# A nanobody against RNA polymerase subunit sigma-24

The site on RNA polymerase subunit sigma-24 from Coriobacteriia posed a problem of mixed chemistry. Its helices and loops placed hydrophobic side chains among acidic and basic ones, so a binder covering the nonpolar surface also had to accommodate charged groups that are costly to remove from water.

Target sequence: MTDKSIKRIEKFMRHAMAAHGGSVYLVALAQTRSEADAQDVAQDVFCRLLTDGTAFTSDEHLRAWLLRVTVNRCRELWRAPWRHRVENVDELAQLPAPDAPVEDAALEELRADPVWQALRSLPEKLRVVALLHYVEEYTTEEIARIVGSPPATVRTRLHRARKLMRETLESPASPAEEENYGQAHA

Starting nanobody: EVQLVESGGGVVQPGGSLRLSCAASGFTISSASLYWYRQAAGIERELIASISLFGRTDYVDSVKGRFTISRDNSENTMYLQMNSLRAEDTGLYYCAARDPLSFGSSDLRPDYWGQGTLVTVSS

Backbone model:
């Protein structure tokens, strides 16, 4: 209600999106089938932050919370892939919407990156821990808190993820051969 | 053969700036996590800056706002821009990389290390 309260919320949200929007979007992009789904997840995550009452103790606490919500939202989409954008709430209509994380040229290079492709080929539970470990540089203990699994399970999943990524990237049959065959028959 | 070669170290006055370079060969830096470590005399090597896989940067508090890690994928080179240098920044600076394509026995440590470049901040 107060003008000062509204300005504090806007400043907090602007910071959260600027500091962590890229991480949220990258996790969502890895975990979903399309850029549109990733944008929807990112928007929903920040909408949940806007209505959340958590008192964050640090920027790292905020980042971990955002990534946990991201992972959970992506899991929800995997369970019900036919759902579409039902989560526009009246609050979004009342405030200027936070912009979805901006697409940039680095994301286009990412799509062609063979390490990215290998990461996306992992089973979901292996992919999420590999993403949090190699991209977001979380420790096993931090990942365990984010994904809600025991640290020992996270360690096992990281081992398996690396093994599968190694096998994919060291295969003599490169991804380029697969792309050529697909286009030739289309 | 993988190599990381640092350059750009030297002697500089307090408040000055230096730019370190780390030229990589034998792997593609765009597909790796990249790191700068610093080792002062009598102190263990410490991580000071990183670029994670796909681009997130982090810094230790003592260098935040003064140092900037970056990379140029077309040159296969990583950089450390060091501004507002202080005497306590004196030390040997190492670049390092963790490459998911590499098969190190430990997945939590860099796979490759440079030989280091010396930075001396003295009046």
């Amino acid at each position: 209600m107060t003008d000062k309260s509204i300005k504090r919320i806007e400043k907090f949200m602007r910071h959260a999106m600027a500091a962590h929007g890229g991480s949220v979007y990258l996790v969502a992009l890895a975990q979903t089938r399309s850029e549109a789904d990733a944008q929807d997840v990112a928007q929903d995550v920040f909408c949940r932050l806007l209505t959340d009452g958590t008192a964050f103790t640090s920027d790292e606490h905020l980042r971990a919370w955002l990534l946990r919500v991201t992972v959970n939202r992506c899991r929800e989409l995997w369970r019900a892939p036919w759902r579409h954008r039902v989560e526009n709430v009246d609050e979004l209509a009342q405030l200027p919407a936070p912009d979805a994380p901006v697409e940039d040229a680095a994301l286009e290079e990412l799509r062609a990156d063979p390490v990215w492709q290998a990461l996306r080929s992992l089973p979901e539970k292996l992919r999420v821990v590999a993403l949090l470990h190699y991209v977001e540089e979380y420790t096993t203990e931090e990942i365990a808190r984010i994904v809600g699994s025991p640290p020992a399970t996270v360690r096992t999943r990281l081992h398996r993820a690396r093994k599968l990524m190694r096998e994919t990237l060291e295969s003599p049959a490169s991804p380029a051969e697969e792309e050529n065959y697909g286009q030739a028959h289309a | 053969e993988v190599q990381l070669v640092e350059s750009g170290g030297g002697v500089v006055q307090p408040g000055g700036s230096l730019r370190l370079s780390c030229a990589a060969s034998g792997f593609t830096i765009s597909s790796a996590s990249l790191y700068w470590y610093r080792q002062a005399a009598g102190i263990e090597r410490e991580l000071i800056a990183s670029i994670s896989l796909f681009g997130r940067t982090d810094y230790v508090d003592s260098v935040k706002g003064r140092f900037t890690i970056s990379r140029d994928n077309s040159e296969n080179t990583m950089y450390l821009q060091m501004n507002s240098l202080r005497a306590e920044d004196t030390g040997l600076y190492y670049c390092a990389a963790r490459d998911p394509l590499s098969f190190g026995s430990s997945d939590l440590r860099p796979d490759y290390w440079g030989q280091g470049t010396l930075v001396t901040v003295s009046s």

Every structure and binding outcome described here was predicted by computer rather than measured. Residues are numbered sequentially along each chain, without an antibody numbering scheme. Each step made one edit to the current lead, initially the starting nanobody, and only edits that ranked higher were carried forward.

## CDR2 and its neighbors on the target

In step 1, F to Y at position 54 increased predicted affinity. The phenylalanine had rested against target L26, L110, V115, W116 and V135. Tyrosine kept all of these but V115 and added hydrogen bonds to target D113 and the W116 backbone, although binder S52 and L53 lost some contacts. Its hydroxyl may have suited the polar rim of this hydrophobic patch, at least in this design, which became the current lead.

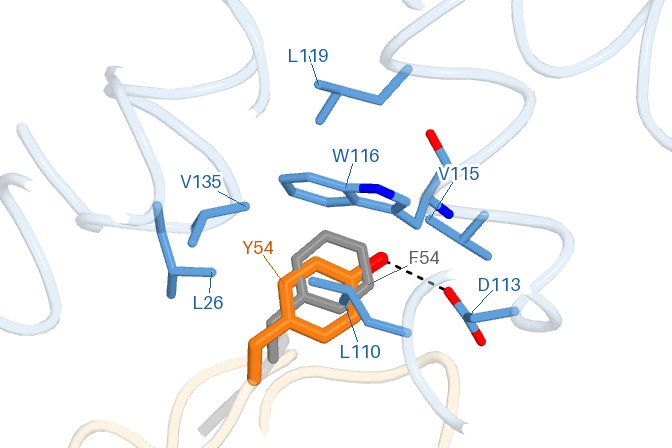
F to Y at position 54, with the old side chain gray, the new one orange, and target residues including L110, D113 and W116 blue. Only one of the repeated predictions is pictured each time, with dashes for its possible hydrogen bonds; some don't hold up in repeat predictions, and the text doesn't count them.

Step 2, R to Y at position 56, ranked far lower. Despite lying near the like charge of target R63, arginine had formed a salt bridge with target E136 and a hydrogen bond to its backbone. The variant could not be placed reliably, so the lost charge pairing was only a plausible cause.

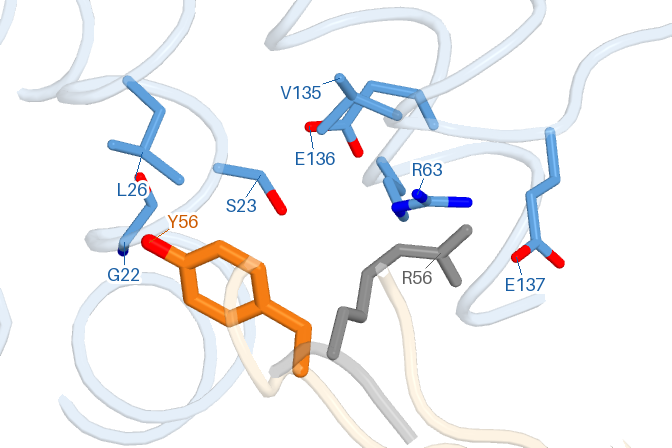
R to Y at position 56, with target R63 and E136.

## CDR3 and CDR1 along the helices

S to L at position 106, in step 3, was predicted to be helpful and was kept. Serine had only grazed the target. Leucine lay against target L158, H159 and R162, and its backbone hydrogen-bonded to target H133. New hydrogen bonds also joined binder S31 to target D113 and the binder G104 backbone to target R162. The larger aliphatic group probably covered surface that serine had left open.

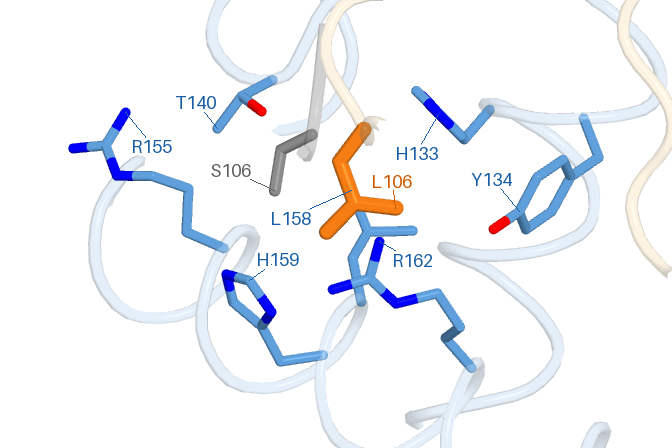
S to L at position 106, with target H133, L158, H159 and R162.

Predicted affinity decreased in step 4, with S to F at position 31 in CDR1. The ring reached target V115, W116 and V135, but binder positions 31 and 54 both lost their hydrogen bonds to target D113. It may have crowded a patch that CDR2 already occupied.

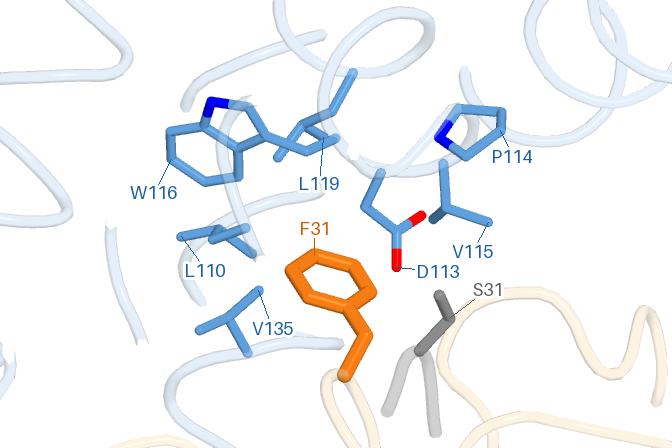
S to F at position 31, with target D113, V115 and W116.

The variant in step 5, L to H at position 106, was predicted to bind far worse. Histidine merely brushed target H133 and gave up leucine's contacts with target L158, H159 and R162. A flat, polar ring was apparently a poor substitute for a branched hydrocarbon.

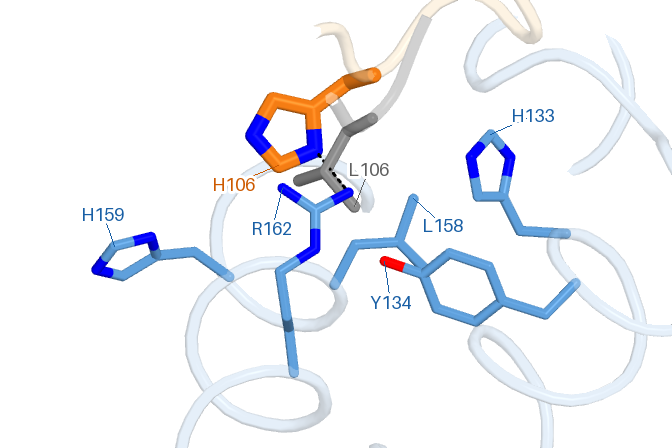
L to H at position 106, with target H133, L158 and H159.

Step 6, P to L at position 100 in CDR3, ranked higher and gave the new current lead. Proline had touched target V115 and Y134, whereas leucine met Y134 and M165. Binder R98 gained a hydrogen bond to the target H133 backbone, while binder S31 lost its bond to target D113. Longer nonpolar reach, a less constrained backbone or both may have helped.

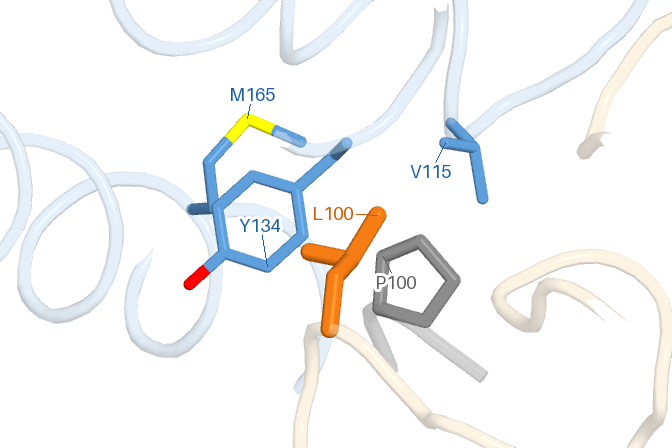
P to L at position 100, with target V115, Y134 and M165.

In step 7, S to R at position 31 was predicted to be very harmful. Both residues only skimmed target V115, so direct contacts explained little. The cost may have been indirect, since binder Y54 lost its packing against target W116 and binder R98 its bond to the target H133 backbone.

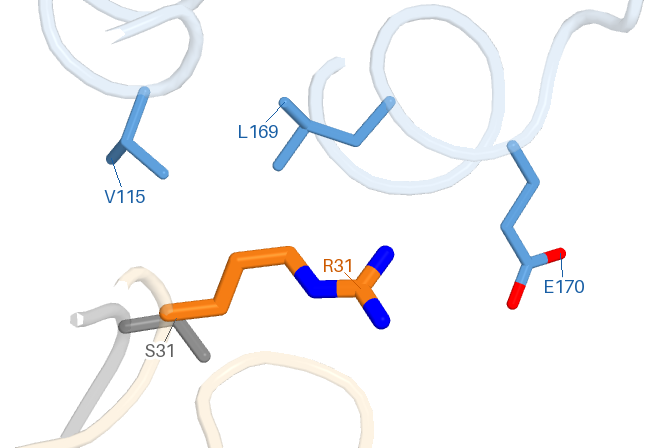
S to R at position 31, with target V115, L169 and E170.

## From the base of CDR3 to its middle

R to T at position 98 sharply decreased predicted affinity in step 8. Arginine had hydrogen-bonded to both the side chain and the backbone of target H133. Threonine, probably too short to span that gap, made only glancing contact with target Y134.

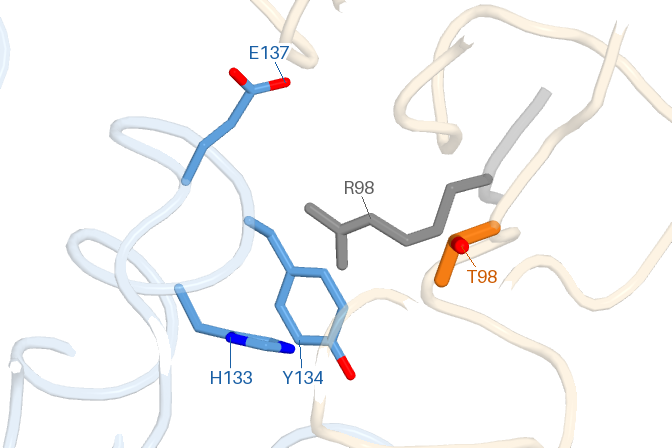
R to T at position 98, with target H133 and Y134.

Step 9, L to R at position 100, ranked far below the current lead. No dependable pose emerged, but a charged group would be expected to fit poorly where leucine had lain against target Y134 and M165.

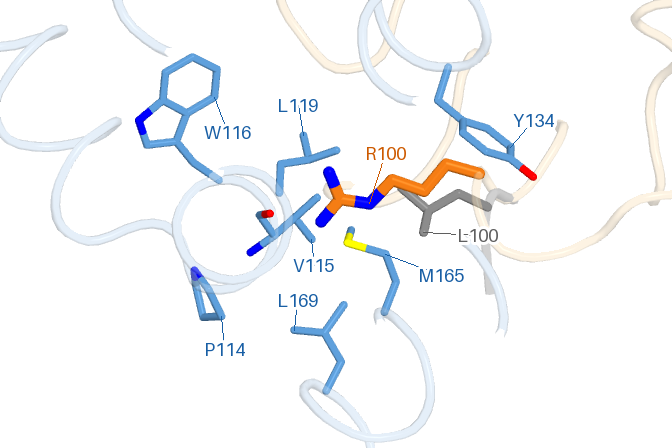
L to R at position 100, overlaid on the earlier design's pose, with target Y134 and M165.

With G to Y at position 104, in step 10, the nanobody was predicted to bind much worse. The backbone hydrogen bond to target R162 survived, and the contacts left the result unexplained. The loop may have needed a conformation that glycine adopts more easily.

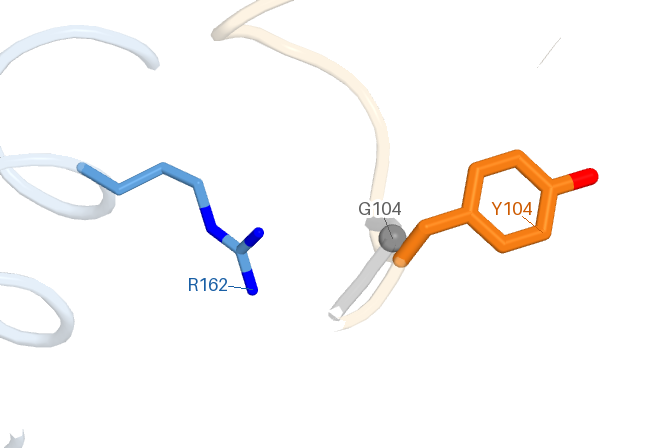
G to Y at position 104, with target R162.

## Across the three binding loops

Step 11, Y to P at position 54, brought a large decrease in predicted affinity. Proline still touched target L26 and L110, but lost the packing against W116 and V135 along with tyrosine's hydrogen bonds. Its small ring probably left much of the patch uncovered.

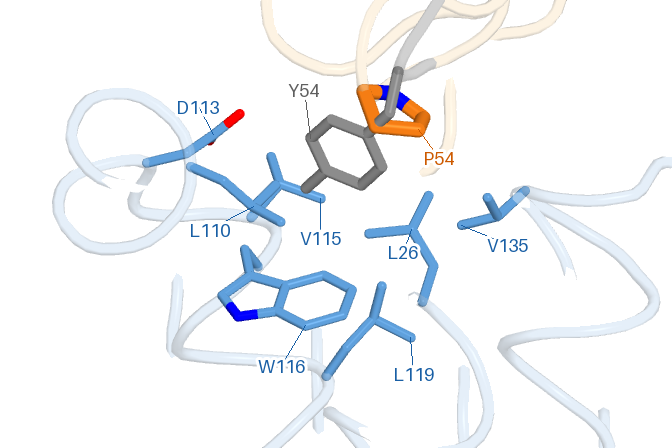
Y to P at position 54, with target L26, L110, W116 and V135.

R to G at position 98, in step 12, was predicted to be strongly harmful. Glycine held no lasting contact with the target. As with threonine, the hydrogen bonds to target H133 disappeared, which supported a role for arginine as an anchor.

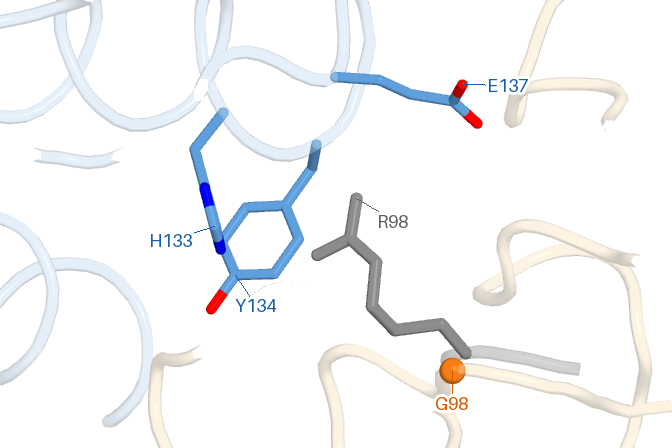
R to G at position 98, with target H133, Y134 and E137.

In step 13, S to D at position 31 ranked much lower. Aspartate, like serine, scarcely met target V115, yet binder Y54 lost contact with target L26 and binder R98 lost its bond to the target H133 backbone. Aromatic, basic and acidic replacements had all ranked below serine, suggesting that a small, neutral residue least disturbed the other loops.

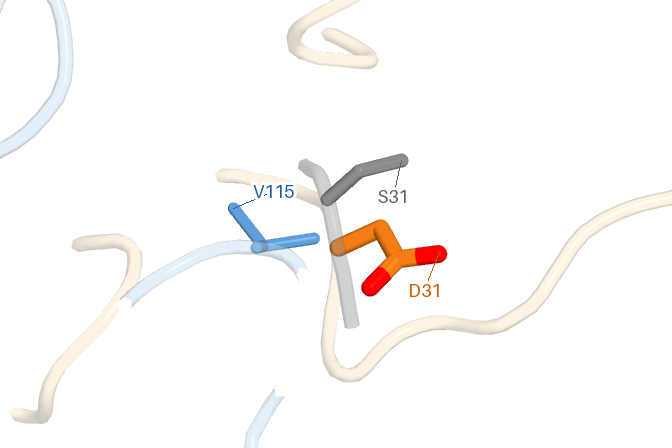
S to D at position 31, with target V115.

F to I at position 103 was predicted to be harmless in step 14, but offered no gain and was not kept. The ring had leaned on target R166, while isoleucine only brushed R162 and R166. That packing apparently contributed little.

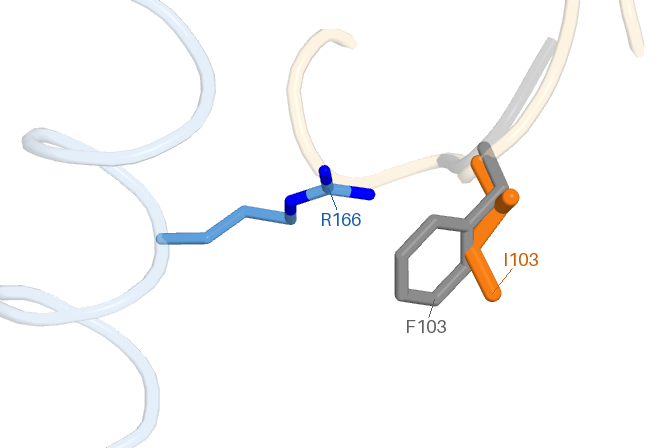
F to I at position 103, with target R166.

Step 15, S to V at position 52, left predicted affinity about the same, so serine stayed. Valine settled against target E137, which serine had hardly reached, but binder S33 lost its hydrogen bond to that glutamate. These and other gains and losses may have cancelled.

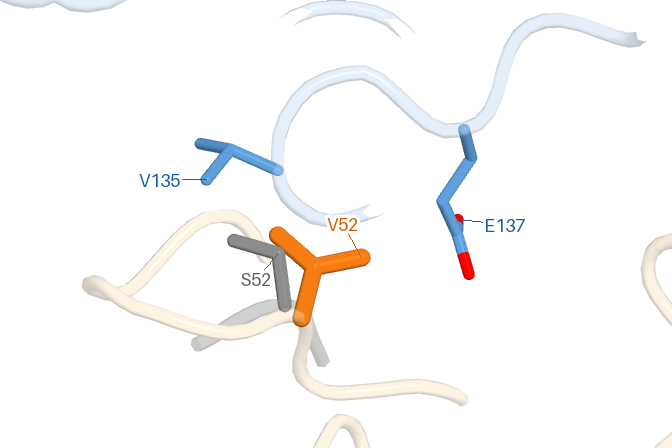
S to V at position 52, with target V135 and E137.

In step 16, F to P at position 103 ranked roughly level with the current lead and was set aside. Proline gave up the contact with target R166 and just grazed R162, again suggesting that the aromatic ring was dispensable.

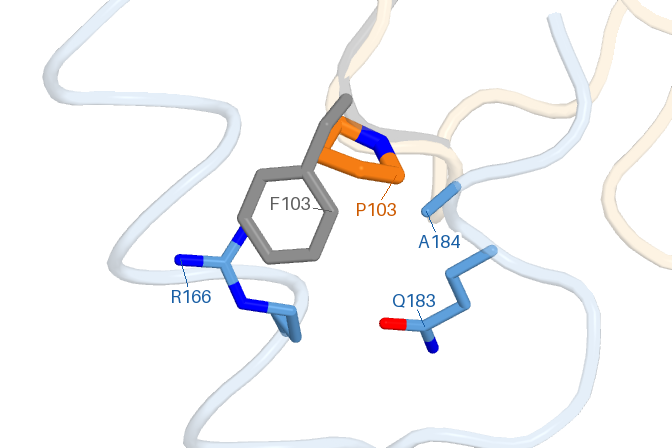
F to P at position 103, with target R166, Q183 and A184.

Step 17, Y to F at position 54, was predicted to bind about equally well, and tyrosine was retained. Phenylalanine lost the hydrogen bonds and the contact with target L26, but gained target V115 and L119. The advantage of tyrosine in step 1 thus seemed to depend on the surrounding design. Taken with the proline variant, this pointed to the aromatic ring as the feature that mattered most.

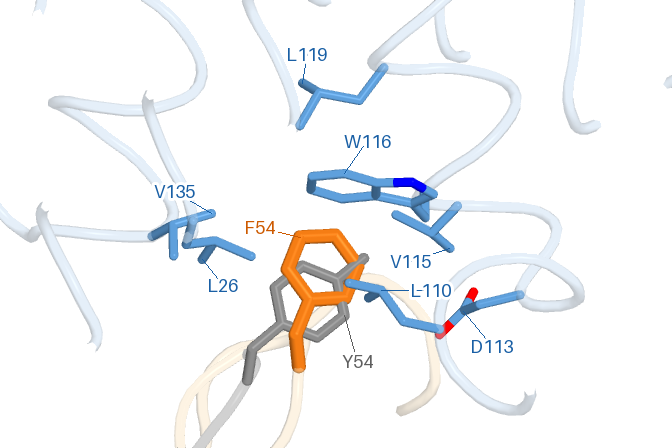
Y to F at position 54, with target D113, V115, W116 and L119.

L to R at position 108, in step 18, greatly decreased predicted affinity. Leucine had lain across the target loop at E137, Y138 and T139. Arginine formed a salt bridge with E137 and a hydrogen bond to its backbone, but left the other two residues. The new polar bonds probably could not repay the lost packing and the cost of desolvating the charges.

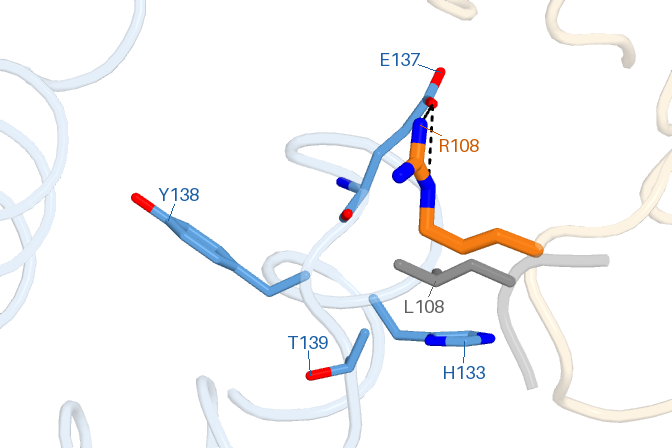
L to R at position 108, with target E137, Y138 and T139.

## The interface as a whole

The best design was the one from step 6, which combined F to Y at position 54, P to L at position 100 and S to L at position 106. It ranked far higher than the start, and its interface was predicted with confidence.

Final sequence: EVQLVESGGGVVQPGGSLRLSCAASGFTISSASLYWYRQAAGIERELIASISLYGRTDYVDSVKGRFTISRDNSENTMYLQMNSLRAEDTGLYYCAARDLLSFGSLDLRPDYWGQGTLVTVSS

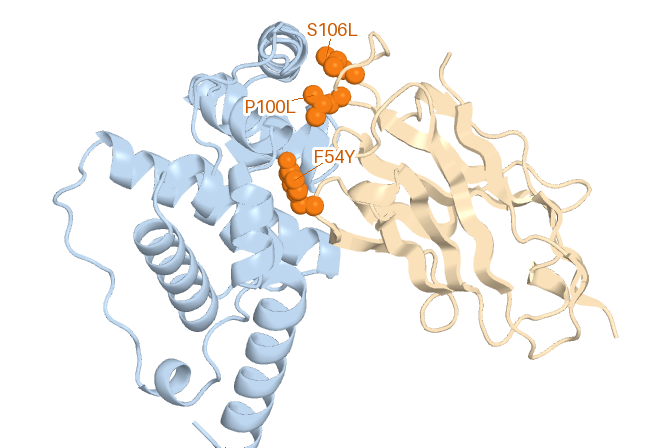
The whole final complex, with the target pale blue, the binder pale orange and the side chains that differ from the start as orange spheres.

The predictions favored an aromatic ring at binder position 54, over target L110, W116 and V135. They favored leucine at binder position 100 against target Y134 and M165, at 106 against target L158 and H159, and at 108 along target E137 to T139. Arginine was preferred at binder position 56, paired with target E136, and at 98, hydrogen-bonded to target H133. Binder S31 and G104 were best left small, while positions 52 and 103 tolerated the replacements tried.

The predictions disfavored removing either arginine or the ring at 54, putting charged or polar side chains in place of the three leucines, and adding bulk at 104 or bulk or charge at 31. A new contact, even a salt bridge, did not ensure better predicted binding when it displaced existing ones.